A single tryptophan appears in the sequence of this head decoration protein from Pseudomonadota. It sits in a loop, on a surface where neighbouring loops display aspartates, a lysine and stretches of accessible backbone. That surface is the target for a series of variants of an antibody Fv.

The target sequence: MIVKEQTHAGEFMVSEANGSRSREQITIAYSKDLPPGTVLGKVNETGKYRQLDPAATDGSETPGGVLYDWSDASAGDRKAVAIVRDAEVVRASLAFADGMSQDDKNAALDALAERGVVSR

The starting antibody: VH: QVQLVQSGAEVKKPGSSVKVSCKASGGSINNDYISWVRQAPGQGLEYLGYIIVANGKARYNQKFKGRVTITADKSTSTAYMELSSLRSEDTAVYYCARILAGPGPKNDKSYWGQGTMVTVSS VL: DVVMTQSPLSLPVTLGQPASISCRSSQSLLHDGGYTWLYWFQQRPGQSPRRLIYKASNRDSGVPDRFSGSGSGTDFTLKISRVEAEDVGVYYCMQDLKFPYTFGQGTKLEIK

Computed backbone of the complex, before any changes:
């Protein structure tokens, strides 16, 4: 029997500083399930994370980290691990919202780099 | 205007595999999620999985565990779905589609391929 | 899996009259960011499906304004204000909040 596996945690990583420094436990707000490598934005008032939403005005329009493992917050808020600083990621392995423009993606990559999450 | 053009109909024996192609013309799917959906004769729609073409990551409906593989080739703007260990109940029209709408920007355009009939019979 | 239940399953309608199709989900499709992850598709006889509505109430480009979607939480409605002959087909709701994404069983609209 051949078993096909879905995307694995950390497949997008190239390098990172000490994992305790580059990774944080975060709360994913009640939302769609998300694959590893999803670029996340942080909601300012609650500190919860969602998939980056360029049209938002609550802080989640600005990148705050990259999701480490699959997250299923579809039944309510879910604890997850995100890469939030001091790491290098494979650009091609990052996931953005469907239909997001290249200009918006480039701006997000620049913002991640400002936080010390550099893509190549 | 983007069109999704699928490979032609196939007749297969039980236990074999089929690979359906889905090529974009008039544009690119490289920034899209591409879904695969099937419809058995006279039946409703069933979701198989999707691929994030930009990064090549795919997700599969557990019902088809181990039998479905979804891939894409960005250089040709083509997605593929392979179904292995075919059974008679896999007889269906298979569609590729760009139909998911993420958060954020307005996403009011969608596309379906024309469908590929796969018939599994001995 | 999220179960999507449509009613009615068969809907005969007189040309020019309104039609209404109901879809109910087994869990809320409203998400913390304010999005409702519900879609409506139309499949005319012998054709591929076509998306009509995304995120519960937004029409796709090129979809006539006689089609409208409404609802929140678990109860959703697709309305056709005046049915035309070209509207014959099967209508499906779909959710994409929780994988695997799931469709309703379909509503067959016919002209009587």

All structures and effects on binding described here are inferred by computation, and none has been measured. Antibody residues are marked heavy or light and numbered sequentially along each chain.

At the start, the heavy chain lies along the target from Ser93 to Asp98 and reaches Asp33 and Trp70 with heavy Arg59. The light chain gathers around the target loop running from Ala29 to Asp33. Each trial modifies the best design so far and is compared with it.

Trial 1 makes the replacement light F99R, and the design ranks far lower. Light Phe99, in CDR-L3, only grazes target Asp33. Arginine might seem a natural partner for that acid, but the variant has no reliable pose, so contacts cannot explain the drop.

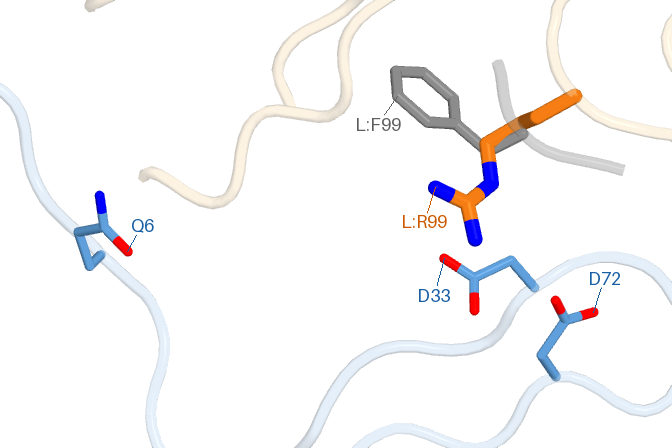
Light F99R near target Gln6, Asp33 and Asp72, with the old side chain gray, the new one orange and target residues blue. Dashes in these pictures mark polar contacts in a single prediction; some don't hold up in repeat predictions, and the text doesn't count them.

Trial 2 pairs heavy N107I with light W37P and underperforms badly in silico. Heavy Asn107 merely brushes target Asp98 and Gly99, while light Trp37 rests against target Lys32. The new contacts are uncertain. Proline could remove that support and distort CDR-L1, though neither replacement is tested alone.

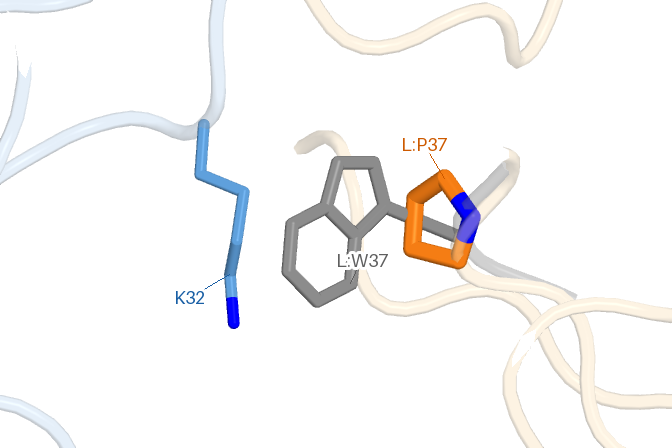
Light W37P beside target Lys32, overlaid on the earlier pose.

Heavy N55G, in trial 3, is predicted to diminish binding sharply. In CDR-H2, heavy Asn55 hydrogen-bonds to the backbone of target Ser93 and Leu94. The variant cannot be placed with confidence, but glycine has no amide to make those bonds and may also loosen the loop.

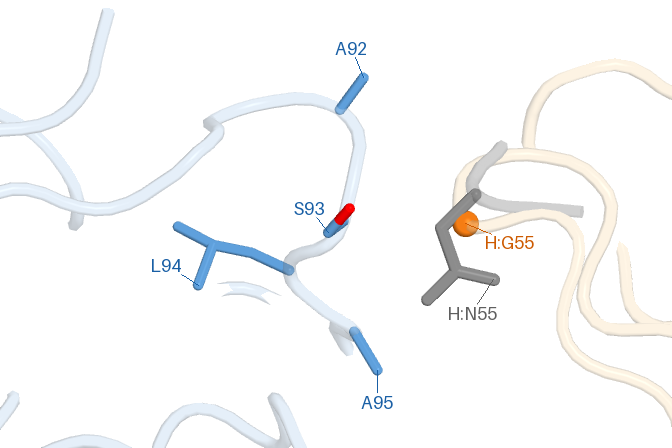
Heavy N55G on the earlier pose, with target Ala92 through Ala95.

Trial 4 combines heavy Y33D, light G33K and light Y101A, and is far inferior by the score. Heavy Tyr33 lies against target Asp98 and hydrogen-bonds to the backbone of target Phe96, whereas the light positions make only glancing contact. An acid beside Asp98 could be repelled, although an unsettled pose and simultaneous changes leave the cause open.

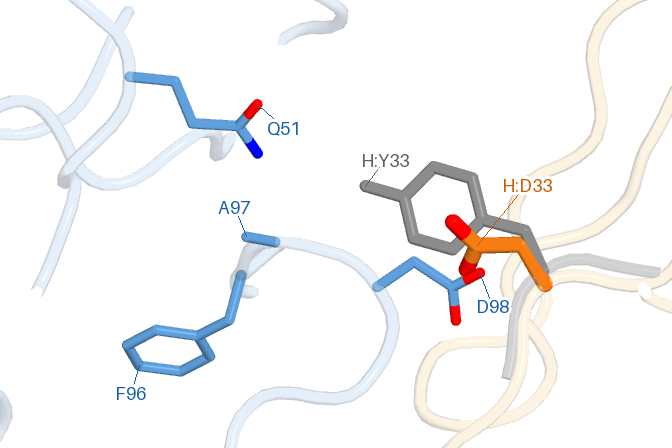
Heavy Y33D on the earlier pose, near target Phe96, Ala97 and Asp98.

In trial 5, heavy Y33H alone ranks lower. Histidine keeps an aromatic ring but is shorter than tyrosine, so it may fail to reach the backbone of target Phe96. No dependable pose confirms this.

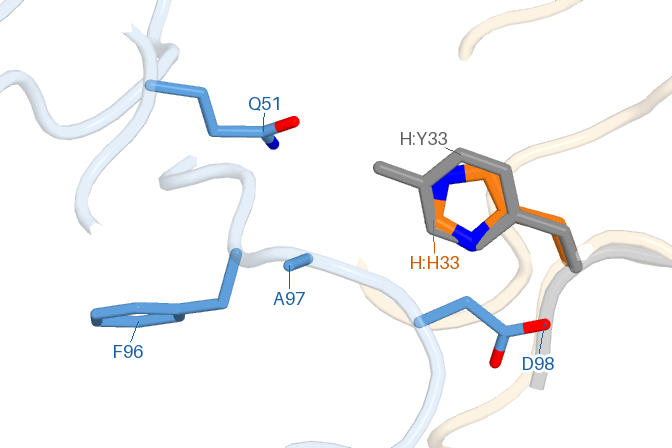
Heavy Y33H with target Gln51, Phe96, Ala97 and Asp98.

Trial 6 brings together heavy K57A, heavy N107D and light G33S, and falls far below the best design so far. Alanine cannot keep the salt bridge from heavy Lys57 to target Glu11, and the new aspartate may sit uncomfortably near target Asp98. With the pose in doubt, both remain possibilities.

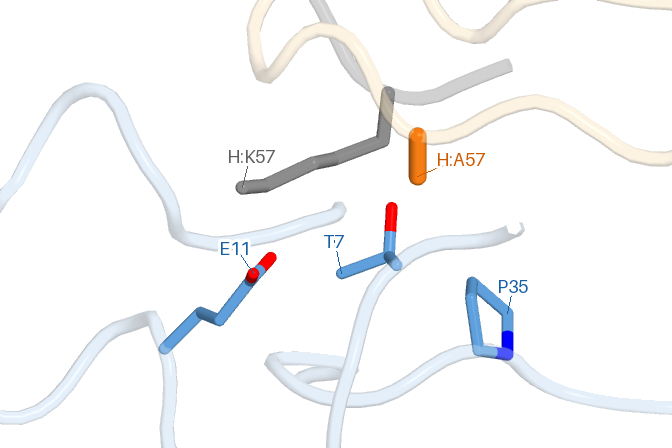
Heavy K57A near target Thr7, Glu11 and Pro35.

With heavy I52G, heavy R59K and light F99M, trial 7 is much inferior by the score. Heavy Arg59 forms a salt bridge with target Asp33 and leans on Trp70, while the other replaced residues hardly meet the target. Lysine retains the charge but lacks the flat guanidinium group that suits an aromatic neighbour. That may contribute, though the new arrangement is unresolved.

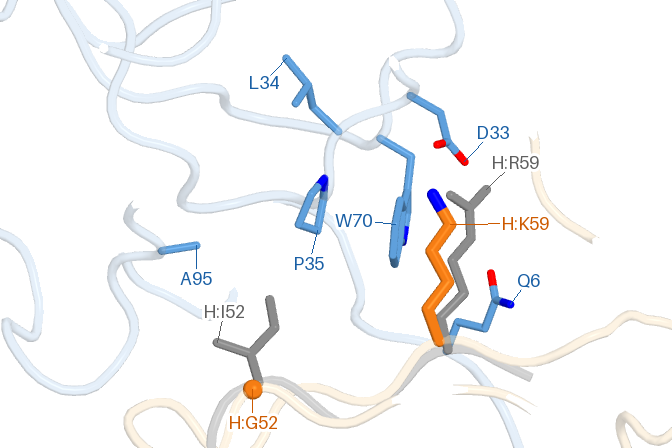
Heavy R59K and I52G on the earlier pose, near target Asp33, Pro35, Trp70 and Ala95.

Trial 8 introduces light S28I, G33V and F99H, which together underperform in silico. Light Ser28 bonds to target Tyr30 through its backbone, as isoleucine could in principle also do. The other positions have only marginal contacts, and the uncertain model offers no clear explanation.

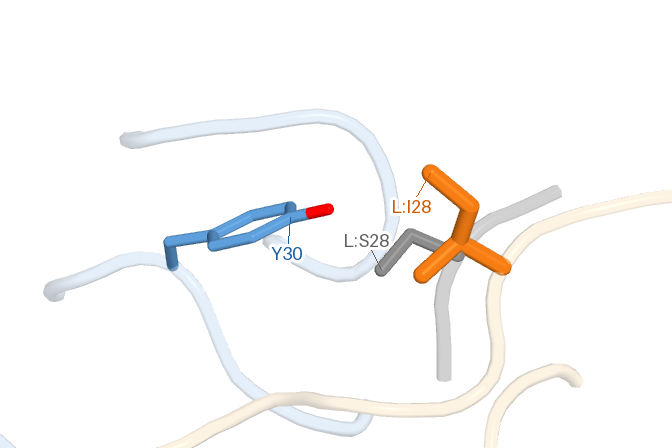
Light S28I next to target Tyr30.

Light H31Y, D32K and Y35H make up trial 9 and are predicted to diminish binding greatly. In CDR-L1, light His31 touches target Tyr30 and Ser31, light Asp32 pairs with target Arg50, and light Tyr35 hydrogen-bonds to target Asp53. No trustworthy pose emerges. Reversing the charge facing Arg50 is one plausible cost among several.

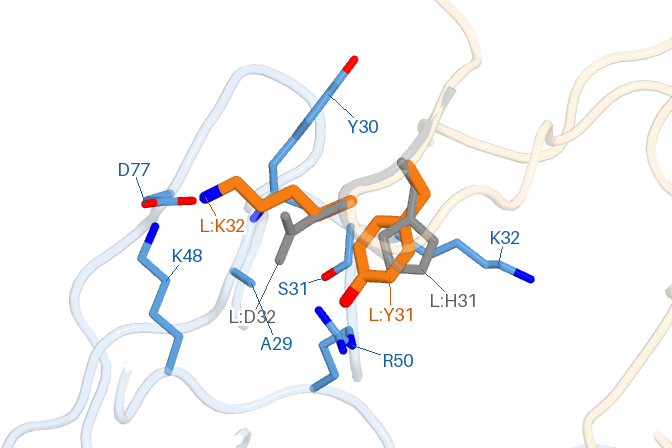
Light H31Y and D32K on the earlier pose, around target Tyr30, Ser31, Lys48 and Arg50.

Trial 10, heavy R98N with light G33E, ranks far lower. Heavy Arg98 skims target Asp98 and Gly99, and light Gly33 skims target Arg50. The variant's placement is unclear, but it may suffer from losing a positive charge near Asp98 or from crowding the glycine's position.

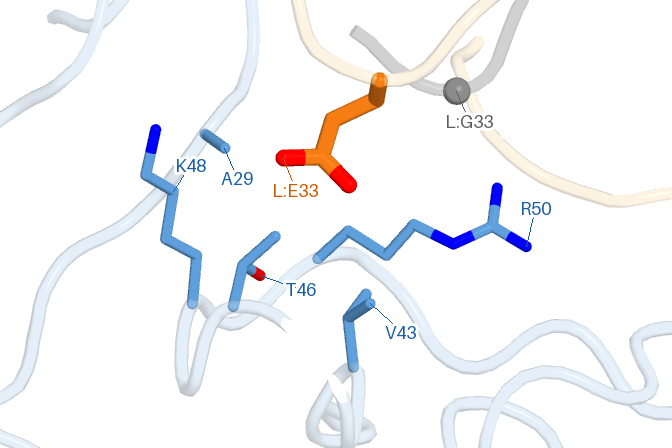
Light G33E near target Ala29, Lys48 and Arg50.

In trial 11, light H31D outperforms the starting design in silico. The histidine touches target Tyr30 and Ser31, and the smaller aspartate rests mainly on Ser31. Neighbouring light Asp32 switches its salt bridge from target Arg50 to Lys48, also approaching the like-charged Asp77. Farther away, heavy Lys57 gives up target Glu11 and settles against Pro36. Extra negative charge may suit the basic target residues near CDR-L1, although the new aspartate forms no salt bridge itself. The replacement is carried forward.

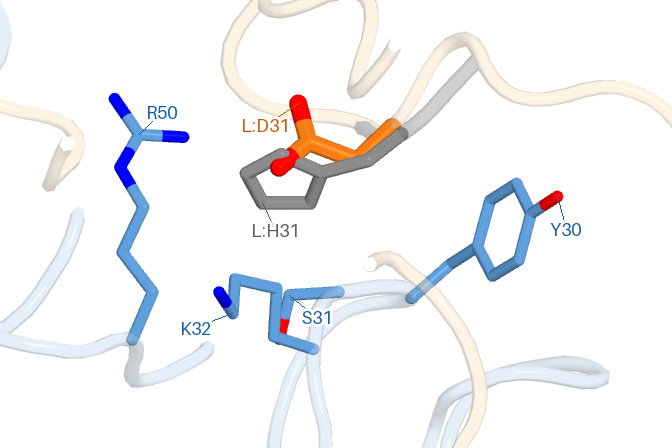
Light H31D with target Tyr30, Ser31, Lys32 and Arg50.

Trial 12 adds heavy K57A, heavy A101S and light F99K, and the result is far superior by the score. Where phenylalanine made little contact, light Lys99 forms salt bridges with target Asp33 and Asp72. Heavy Ala57 keeps the contact with target Pro36 and also meets Trp70, as does heavy Tyr50. Heavy Ser101 gains a backbone hydrogen bond to target Lys32, where alanine had no steady contact. Meanwhile, heavy Asn31 and Tyr33 lose their hydrogen bonds to the target.

All three replacements are kept, and none can be credited alone. Heavy K57A also appears in trial 6, with different companions and with the Glu11 salt bridge still there to lose. Arginine at light 99 fares poorly in trial 1, so positive charge alone seems insufficient, and shape or context probably matters.

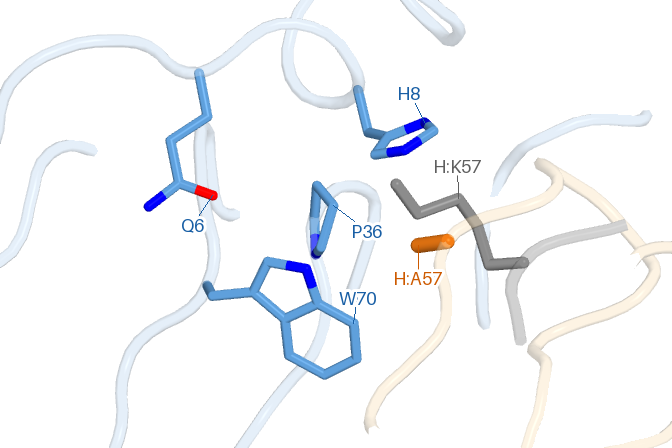
Heavy K57A near target Gln6, His8, Pro36 and Trp70.

Heavy N55Q and light G33W, in trial 13, rank far below the best design so far. The glutamine preserves hydrogen bonds to the backbone of target Pro36 and Ser93 but loses the snug fit against Ser93. The tryptophan spreads over target Ser31, Leu34, Arg50 and Gln51. Elsewhere, heavy Ala57 leaves target Pro36, heavy Ser101 loses its bond to Lys32, and light Asp32 leaves Ala29. The added bulk may be displacing more useful contacts.

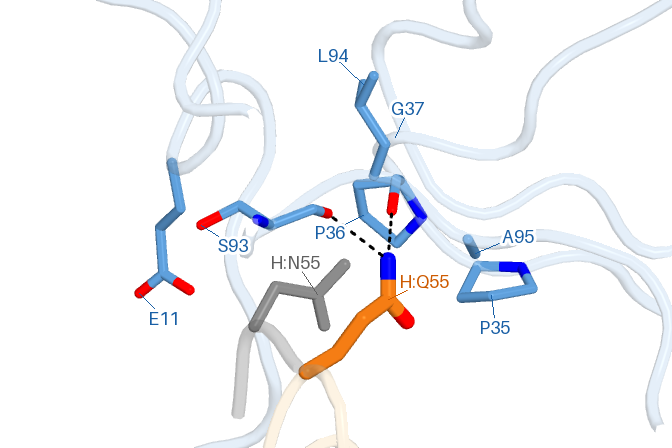
Heavy N55Q among target Pro35, Pro36, Ser93 and Leu94.

Trial 14 tests light G33Q by itself, and predicted binding diminishes steeply. The glutamine reaches target Arg50, but light Asp31 loses target Ser31, and light Asp32 loses both its contact with target Ala29 and its backbone hydrogen bond to Tyr30. Glycine probably lets CDR-L1 lie close to the target, which fits the lower rank of every variant that replaces it.

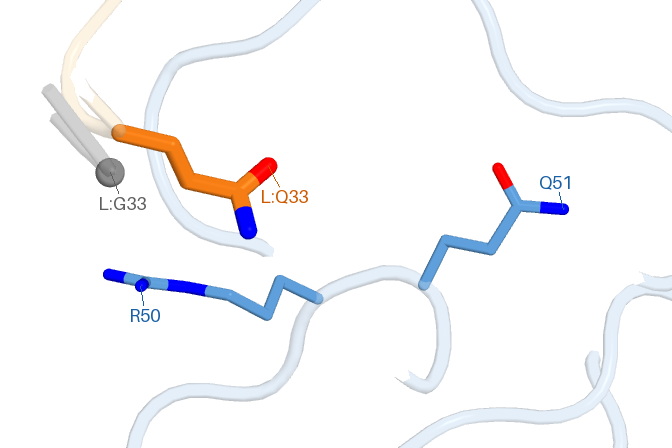
Light G33Q beside target Arg50 and Gln51.

With heavy N31F, trial 15 ranks about level with the best design so far, and the replacement is not kept. By now heavy Asn31 scarcely reaches target Lys105, and phenylalanine finds no lasting partner. Heavy Tyr33 takes over from heavy Asn107 against target Asp98, with little apparent net effect.

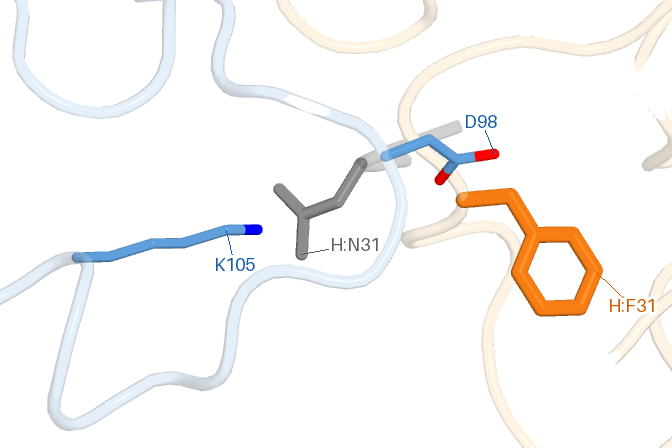
Heavy N31F near target Asp98 and Lys105.

Trial 16 combines heavy D32W and P105V and is predicted to boost binding. The tryptophan makes little contact, but it removes a negative charge close to target Asp98. In CDR-H3, the proline only brushes target Asp53 and Ala55, whereas valine nestles among Pro54, Ala97, Gly99 and Met100. Heavy Tyr33 regains its hydrogen bonds, while light Asp31 slips away from target Tyr30 and Ser31. Relieved repulsion and better nonpolar packing could each contribute, and both replacements stay.

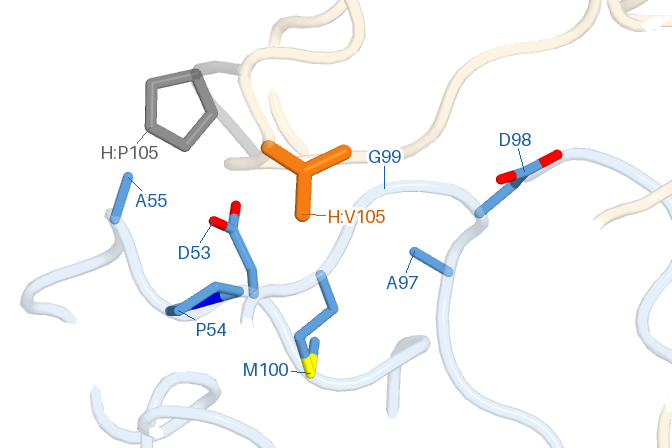
Heavy P105V among target Pro54, Ala97, Gly99 and Met100.

This design is the overall best, carrying heavy D32W, K57A, A101S and P105V with light H31D and F99K. It ranks far higher than the start, and its interface is predicted with confidence.

Its sequence: VH: QVQLVQSGAEVKKPGSSVKVSCKASGGSINNWYISWVRQAPGQGLEYLGYIIVANGAARYNQKFKGRVTITADKSTSTAYMELSSLRSEDTAVYYCARILSGPGVKNDKSYWGQGTMVTVSS VL: DVVMTQSPLSLPVTLGQPASISCRSSQSLLDDGGYTWLYWFQQRPGQSPRRLIYKASNRDSGVPDRFSGSGSGTDFTLKISRVEAEDVGVYYCMQDLKKPYTFGQGTKLEIK

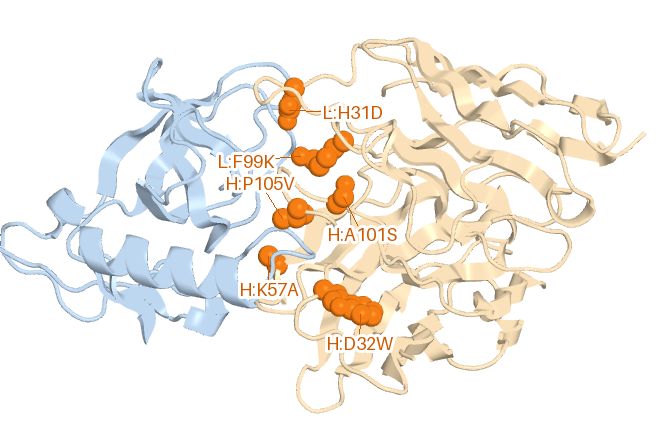
The final complex, with the target pale blue, the antibody pale orange and side chains that differ from the start as orange spheres.

The predictions favor a binder that answers this target's loop charges. Heavy Arg59 and light Lys99 meet target Asp33, with the lysine also reaching Asp72. Heavy Arg98 pairs with target Asp98, light Asp96 with Lys32, and light Asp32 with Arg50. Aspartate is also preferred to histidine at light 31.

They also favor polar groups of suitable reach: heavy Tyr33 and Asn55 for the target's exposed backbone, and light Tyr35 for its Asp53. Compact nonpolar side chains appear to suit heavy 57, by target Pro36 and Trp70, and heavy 105, by Pro54 and Met100, although both arrive alongside other replacements. Light Trp37 supplies a broad surface for target Lys32.

The changes they disfavor are shortening heavy Tyr33, stripping heavy Asn55, putting arginine at light 99 and, more tentatively, placing acids near target Asp98. Light 33 is best left as glycine, since the side chains modelled there gain contacts while their neighbours lose them.